Target sequence, the bacterial Clp protease adapter protein ClpS: MSSCTSCEVKDQTNTAQLPEWGKRYKVILLNDDVTTMDFVVMILLDVFLKSFDDAVELMFQIHYEGMGIAGVYVKEIAEAKQEQVRQLAAAAGFPLRCTLMQE

Starting binder sequence, a 120-residue nanobody: EVQLVESGGGLVQAGGSLRLSCAASGFTSNNYTIYWYRQAPGKEREWVAAITSKGKTYYADSVKGRFTISRDNSKNTVYLQMNSLKPEDTAVYYCNVLTLDVDGNLHSYWGQGTQVTVSS

This is the structural model for those sequences.
Amino acid sequence: MSSCTSCEVKDQTNTAQLPEWGKRYKVILLNDDVTTMDFVVMILLDVFLKSFDDAVELMFQIHYEGMGIAGVYVKEIAEAKQEQVRQLAAAAGFPLRCTLMQE
Amino acid sequence: EVQLVESGGGLVQAGGSLRLSCAASGFTSNNYTIYWYRQAPGKEREWVAAITSKGKTYYADSVKGRFTISRDNSKNTVYLQMNSLKPEDTAVYYCNVLTLDVDGNLHSYWGQGTQVTVSS
Repeated sequence: MSSCTSCEVKDQTNTAQLPEWGKRYKVILLNDDVTTMDFVVMILLDVFLKSFDDAVELMFQIHYEGMGIAGVYVKEIAEAKQEQVRQLAAAAGFPLRCTLMQE
Repeated sequence: EVQLVESGGGLVQAGGSLRLSCAASGFTSNNYTIYWYRQAPGKEREWVAAITSKGKTYYADSVKGRFTISRDNSKNTVYLQMNSLKPEDTAVYYCNVLTLDVDGNLHSYWGQGTQVTVSS
């Protein structure tokens, strides 16, 4: 029972991927000089399901601070939100940027 | 039907004060945000101040400390108190309301604007 240590090591390296699917990512909206305030509020309502008051407050945070966290999700959901923002912004002709950052 | 009635504009000397009003009607709730924007001749419209349905206030850097926005929900009216006015504050001031309809769709309504002129 002394010679199969490399096989055990390979099997154990696969368990290091379990935290990956549980990791959470901040979905961050960045301010720019072209995207309108109303469009940002719409994104926060429709994509991130904020209440009206929270959407307006976060839009002003993005305006003043240059960025704001729109939500925190597991990786696959965060990526879907990022892509949804990209599609909506492109359709409306706005350069709104949306980035991900591990929590 | 949502309606916005602006008032209070006029001519004032530098250092003076004016109070603008925006009376809003036709909403089904008090869940709306009111913005003031302004547009000087030859310039793009710029945001000035906002007040949320919860009464939180926000100001552009160029007017902080001089302008105060407030609302009276019993009258559905928003005020912009403008103090220490400067010639660069000369513009048409617009009231703008952002709200949700019953289906959850976002709507933006604009007043016709009121002229503010600050002489040196």

The site was a helical face of ClpS, where the hydrophobic Met37, Val41, Met42, Leu45, Phe52, Val56, Met59 and Phe60 lay among the acidic Asp38, Asp53 and Glu57, with His63 and Tyr64 alongside. The nanobody met it with all three CDR loops and the framework residue Trp47. Numbering runs sequentially along each chain rather than following an antibody scheme, and every mutation was made in the binder. All structures and binding effects described here were computed, not measured.

The first trial changed Tyr35 to Asp in CDR1, where the tyrosine lay against the target's Met37, Met59 and Phe60. After this mutation, the binder was predicted to bind more loosely. The aspartate only grazed Met37 and Phe60, and the binder's Leu98 lost contact with the target's Val41 and Phe52. A short, charged side chain was probably a poor cover for this hydrophobic patch.

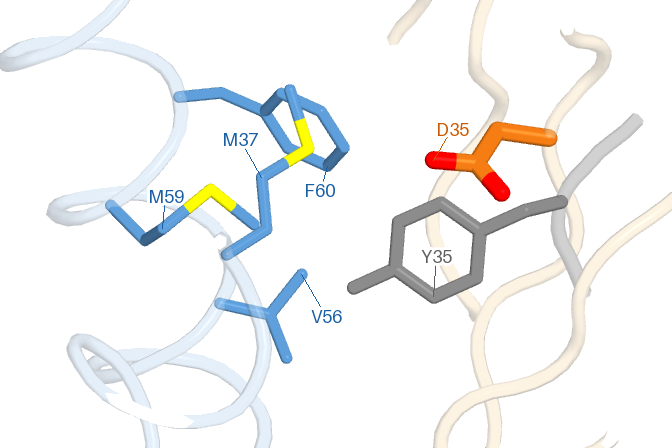
Tyr35 to Asp near the target's Met37, Met59 and Phe60, with the old side chain in gray, the new one in orange and target residues in blue. In every panel, a dashed line is a polar contact in that particular model; the text goes by what most predictions agree on, which may be fewer bonds.

In CDR2, Tyr58 rested on the target's Phe60 and Tyr64. Bearing Tyr58 to Trp, the binder was expected to bind less strongly. No reliable pose emerged, so it can only be inferred that the wider ring system fitted poorly.

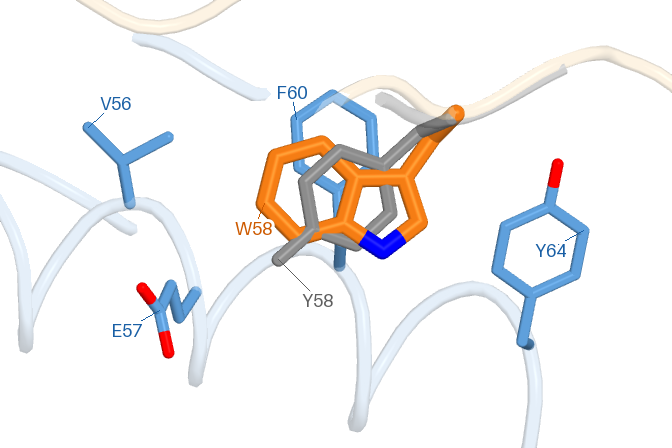
Tyr58 to Trp, with the target's Glu57, Phe60 and Tyr64.

Thr52 to Trp enlarged a CDR2 residue that only brushed the target's Val56. Against the running best, still the starting design, this variant ranked lower for predicted binding. The tryptophan reached the target's Asp53, but the binder's Ser53 lost its hydrogen bond to that residue. The added bulk may have disturbed the loop.

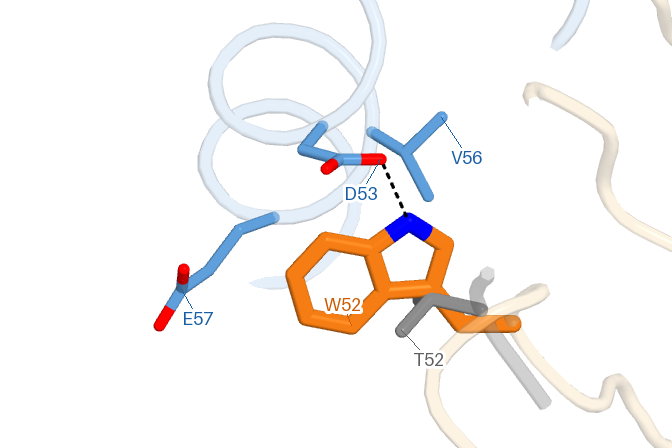
Thr52 to Trp, with the target's Asp53, Val56 and Glu57.

Tyr58 to Ile put a branched aliphatic group in place of the ring lying on the target's Phe60 and Tyr64. Modelled binding became much looser. The pose was uncertain, but the result suggested that hydrophobicity alone could not replace tyrosine's reach and flat face.

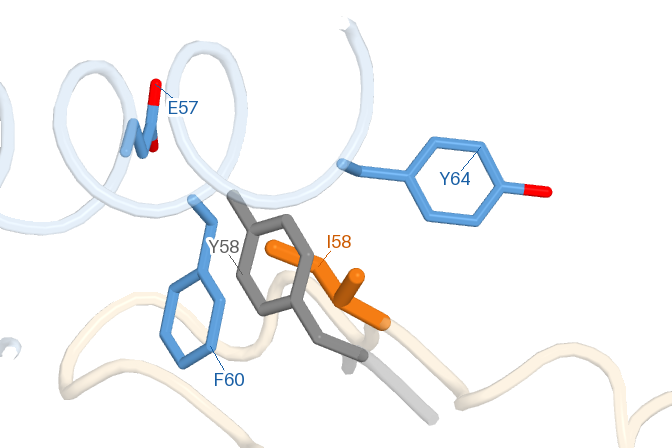
Tyr58 to Ile, with the target's Glu57, Phe60 and Tyr64.

Tyr58 to Arg offered the same two target rings a long, positively charged side chain. The binder was expected to bind with about unchanged strength, and tyrosine was retained. Arginine kept both contacts and added a salt bridge to the target's Glu57, its flat guanidinium group plausibly standing in for the ring. The gain may have been offset elsewhere, as the binder's Tyr35 left the target's Phe60 and its Ser53 lost the hydrogen bond to Asp53.

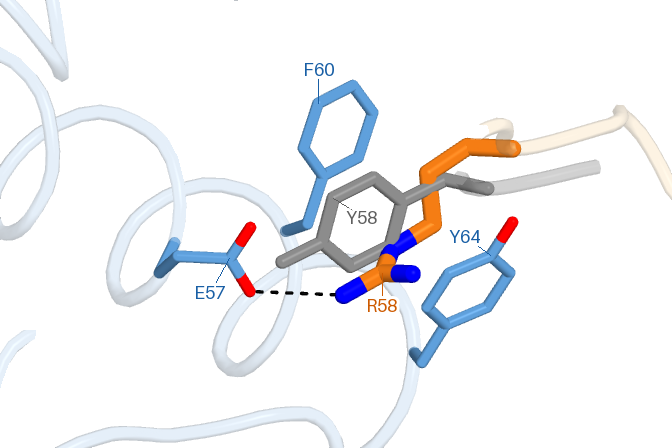
Tyr58 to Arg, with the target's Glu57, Phe60 and Tyr64.

The next trial changed Thr52 to Phe, at the position of slight contact with the target's Val56. This variant ranked far below the running best for computed binding. It could not be placed with confidence. Crowding was again a possible cause, though it did not explain why phenylalanine fared worse than the larger tryptophan.

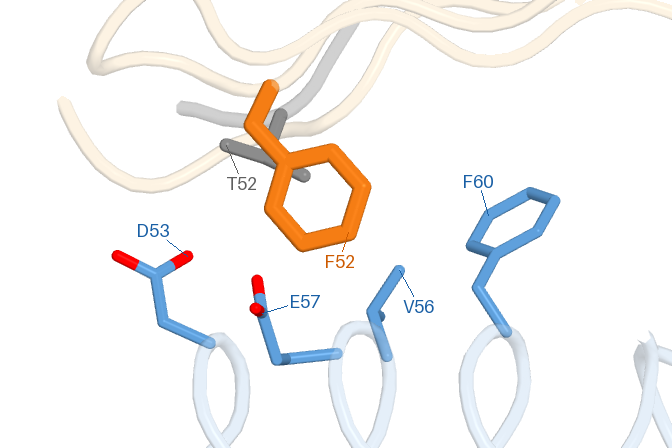
Thr52 to Phe, with the target's Asp53, Val56, Glu57 and Phe60.

In CDR3, Leu98 sat against the target's Asp38, Val41 and Phe52. After Leu98 to Trp, the binder was predicted to bind much more loosely. No dependable pose was obtained, perhaps because a space suited to leucine could not take an indole.

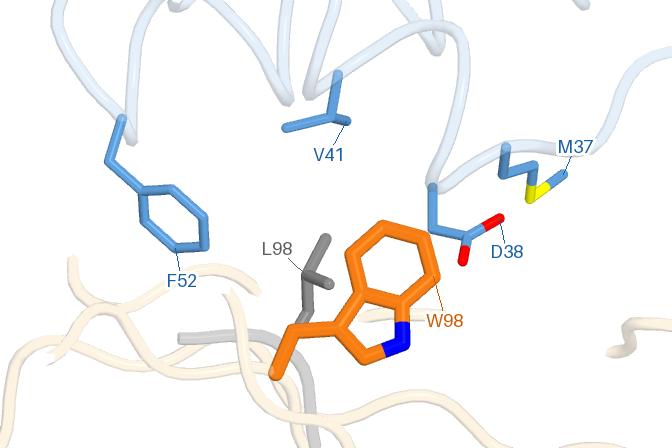
Leu98 to Trp, with the target's Met37, Asp38, Val41 and Phe52.

Thr52 to Tyr placed a hydroxyl-bearing ring where threonine skimmed the target's Val56. With this substitution, the binder was expected to bind less strongly. The tyrosine contacted both Asp53 and Val56 of the target, so the contacts did not account for the loss. All three aromatics had nevertheless fallen short, which suggested that this position preferred a small residue.

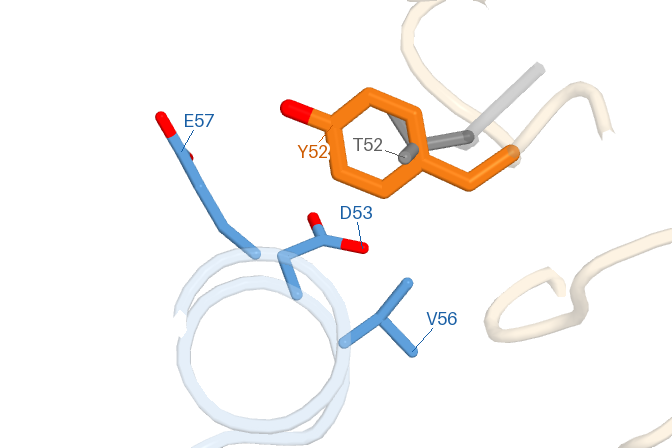
Thr52 to Tyr, with the target's Asp53, Val56 and Glu57.

Ala50 to His altered a CDR2 residue whose methyl group touched the target's Phe60. Benchmarked against the running best, the variant ranked far lower for predicted binding. Its pose was unreliable, but the close approach of Phe60 probably left no room for an imidazole.

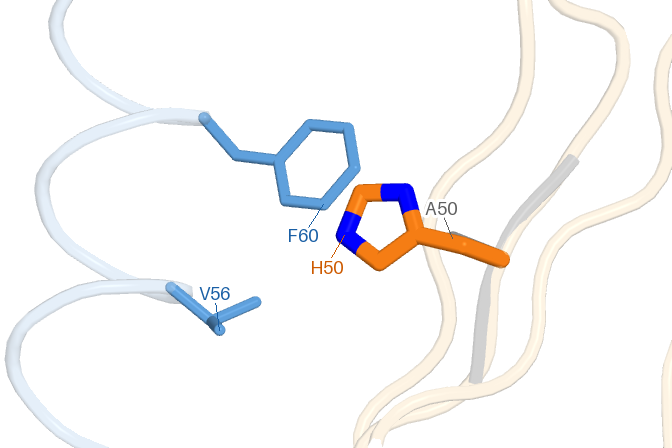
Ala50 to His, with the variant laid onto the earlier design's pose beside the target's Val56 and Phe60.

Tyr58 to Gly removed the side chain that covered the target's Phe60 and Tyr64. Computed binding was much looser afterwards, and no convincing pose was found. Glycine presumably left both rings exposed and may also have made the backbone more flexible.

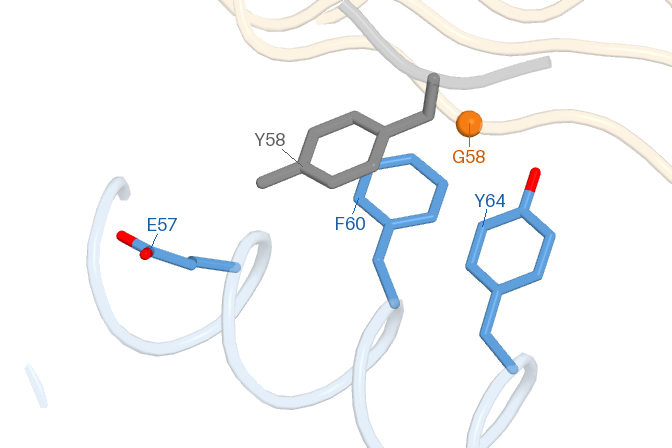
Tyr58 to Gly, with the target's Glu57, Phe60 and Tyr64.

In CDR1, Tyr32 made only glancing contact with the target's Phe52. Bearing Tyr32 to Ser, the binder was predicted to bind more strongly, and this design became the running best. Serine's contact with Phe52 was equally faint, and the binder's Ser53 lost its hydrogen bond to the target's Asp53, so the contacts did not explain the gain. Shedding a large, little-used ring may have let the loop settle.

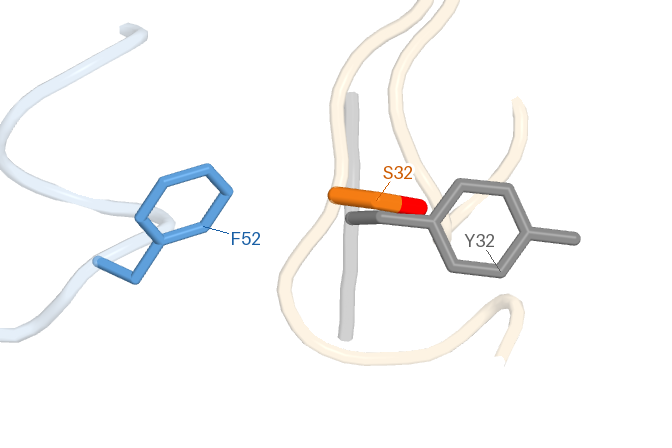
Tyr32 to Ser, with the target's Phe52.

Tyr58 to Gly was then repeated with Ser32 in place, again stripping away the ring that met the target's Phe60 and Tyr64. The variant ranked far below the running best for modelled binding. Once more the pose was uncertain, and the need for a side chain here appeared to hold in both backgrounds.

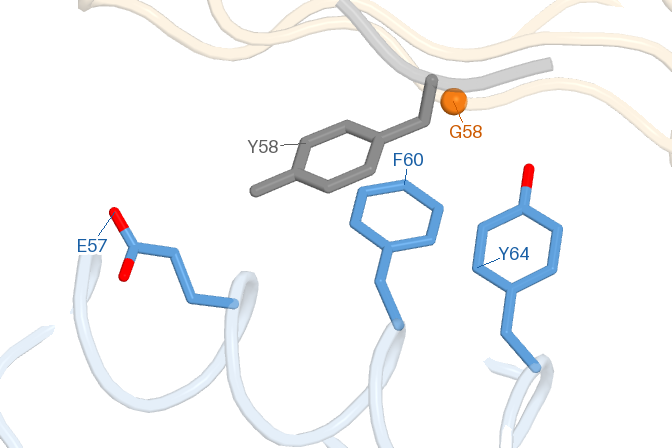
Tyr58 to Gly in the Ser32 design, with the target's Glu57, Phe60 and Tyr64.

Leu100 to Gln introduced a polar group where CDR3 leaned on the target's Phe52. After this mutation, the binder was predicted to bind more tightly, and Gln100 was carried forward with Ser32. The Phe52 contact persisted, and no new one appeared to explain the improvement. If the position is partly exposed, glutamine might pack through its methylene groups while turning its amide toward water.

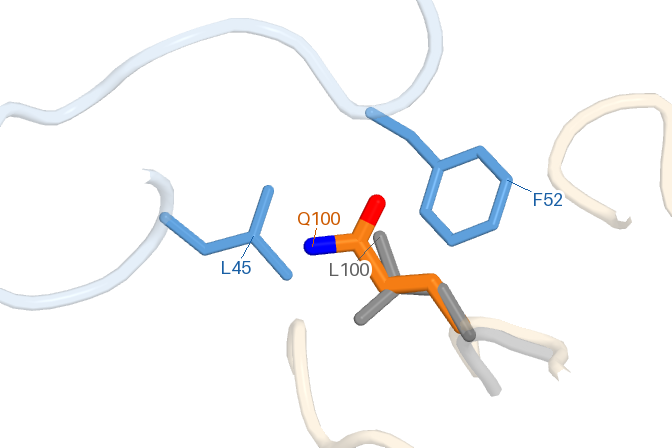
Leu100 to Gln, with the target's Leu45 and Phe52.

Tyr58 to Val shortened the side chain facing the target's Phe60 and Tyr64. The binder was expected to bind far less strongly. Valine still touched both rings, but the binder's Lys54 lost a salt bridge to the target's Asp53, while its Ser53 regained the hydrogen bond there and its Thr33 met the target's Val56. Like isoleucine, valine probably covered too little of the aromatic surface.

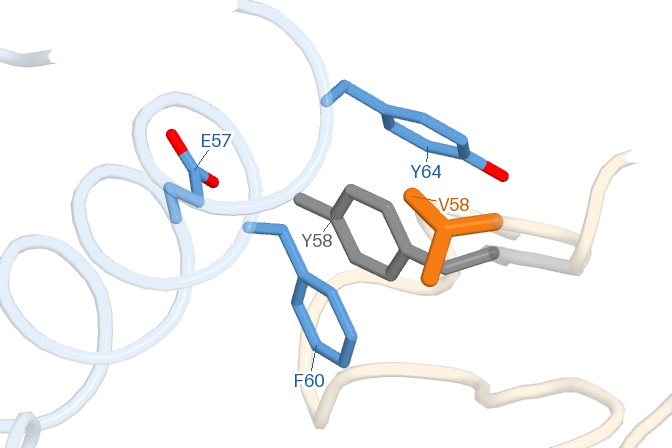
Tyr58 to Val, with the target's Glu57, Phe60 and Tyr64.

Ala50 to Met extended the methyl group on the target's Phe60 into a flexible hydrophobic chain. This variant ranked far below the running best for predicted binding and had no trustworthy pose. Since histidine had fared similarly, the likelier obstacle was size rather than polarity.

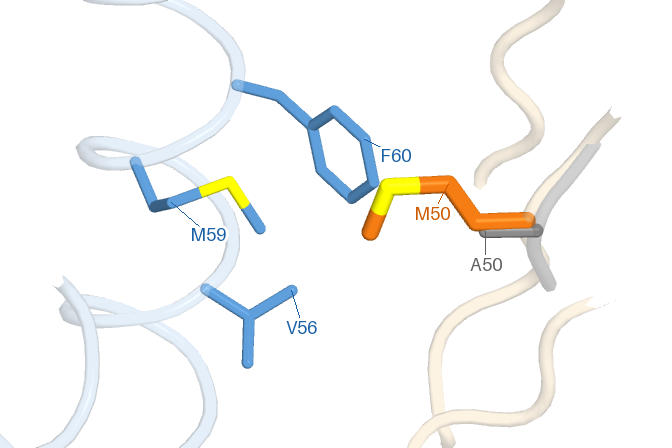
Ala50 to Met, with the variant laid onto the earlier design's pose beside the target's Val56, Met59 and Phe60.

Leu106, in CDR3, nestled among the target's Val41, Met42, Leu45 and Phe52. After Leu106 to Phe, modelled binding was much looser. The ring kept Met42 and Leu45 and reached Asp38, but lost Val41 and Phe52. The binder's Tyr58 and Leu98 also parted from the target's Tyr64 and Asp38, respectively, suggesting that a poor local fit had shifted the wider interface.

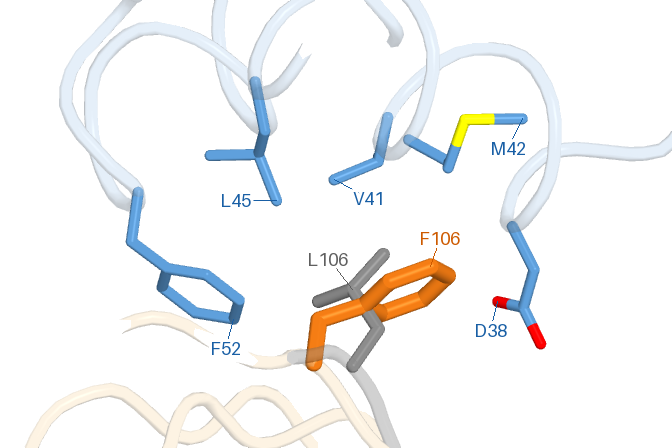
Leu106 to Phe, with the target's Asp38, Val41, Met42, Leu45 and Phe52.

Thr33 to Val exchanged a hydroxyl for a methyl group at a CDR1 position that lightly touched the target's Phe52 and Val56. The binder was expected to bind more strongly, and Val33 joined Ser32 and Gln100 in the running best. Valine packed against Val56, probably because it offered a fully nonpolar surface of nearly the same shape. The binder's Tyr35 also gained contact with the target's Met37 and a hydrogen bond to Asp38, although its Leu98 left the target's Phe52.

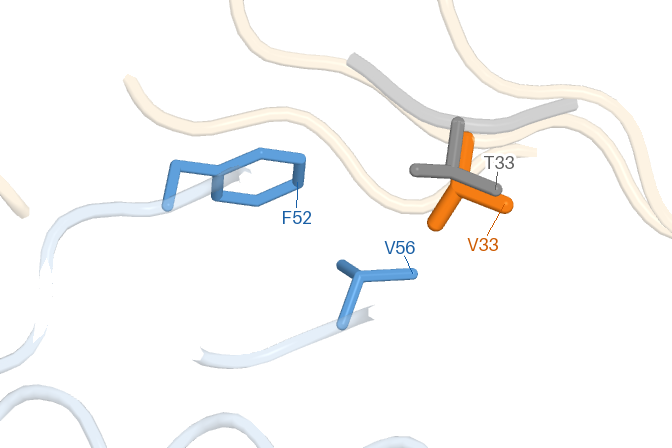
Thr33 to Val, with the target's Phe52 and Val56.

Tyr59 to Phe removed the hydroxyl from a CDR2 residue whose backbone formed a hydrogen bond with the target's Tyr64. The variant ranked about equally with the running best for computed binding and was not adopted. The bond survived, presumably because it did not depend on the side chain.

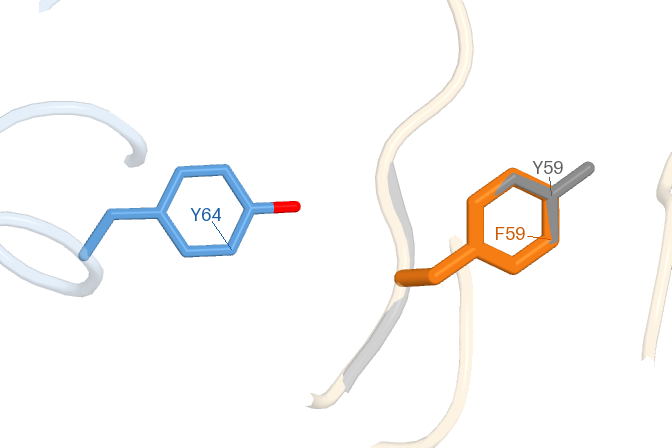
Tyr59 to Phe, with the target's Tyr64.

Leu98 to Ile moved the branch point of a side chain that now contacted the target's Asp38 and Val41. The binder was predicted to bind much more loosely. Isoleucine kept only Asp38, and the binder's Tyr35 lost its hydrogen bond to that residue while gaining contact with the target's Met59. Together with the tryptophan result, this implied that leucine's shape mattered as well as its size.

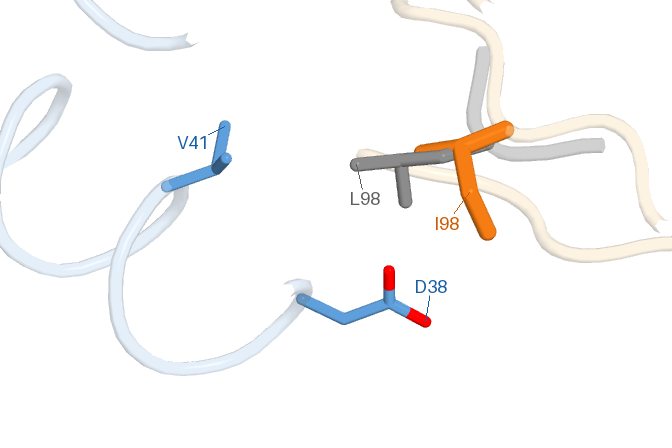
Leu98 to Ile, with the target's Asp38 and Val41.

The best design overall therefore carried Tyr32 to Ser, Thr33 to Val and Leu100 to Gln. It ranked far above the starting design for predicted binding, and its interface was modelled with confidence.

Final binder sequence: EVQLVESGGGLVQAGGSLRLSCAASGFTSNNSVIYWYRQAPGKEREWVAAITSKGKTYYADSVKGRFTISRDNSKNTVYLQMNSLKPEDTAVYYCNVLTQDVDGNLHSYWGQGTQVTVSS

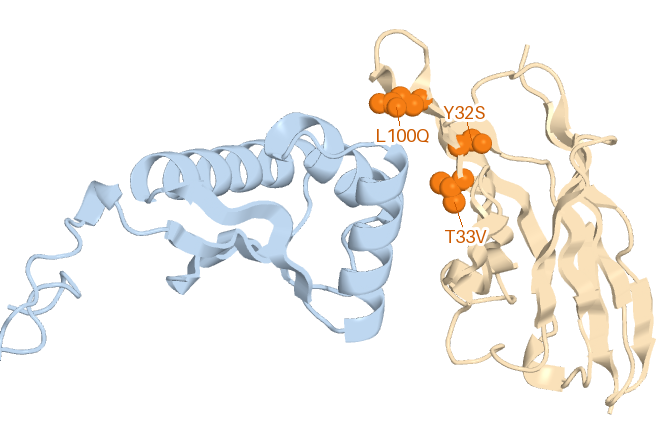
The final complex, with the target in pale blue, the binder in pale orange and the side chains that differ from the start as orange spheres.

For this face of ClpS, the predictions favored closely fitted packing. The target's Phe60 was best met by a tiny Ala50 flanked by Tyr35, the unvaried Trp47 and Tyr58, with Tyr35 also covering the target's Met37 and bonding to Asp38. Binder position 58 needed a long side chain with a flat end, tyrosine or arginine, to span the target's Phe60 and Tyr64. Leucines were preferred at binder positions 98 and 106, against the target surface around Val41, and a small nonpolar Val33 suited the target's Val56. Near the target's Phe52, the polar Ser32 and Gln100 were favored. The binder's Lys54 and Lys56 paired with the target's Asp53 and Glu57, though neither lysine was varied, and position 59 contributed through its backbone.

The predictions argued against enlarging Ala50, placing aromatics at binder positions 52, 98 or 106, or putting aspartate at 35. They also disfavored isoleucine at 98, and glycine, β-branched residues or tryptophan at 58. The computed gains came from modest changes beside the main contacts that left the central side chains in place.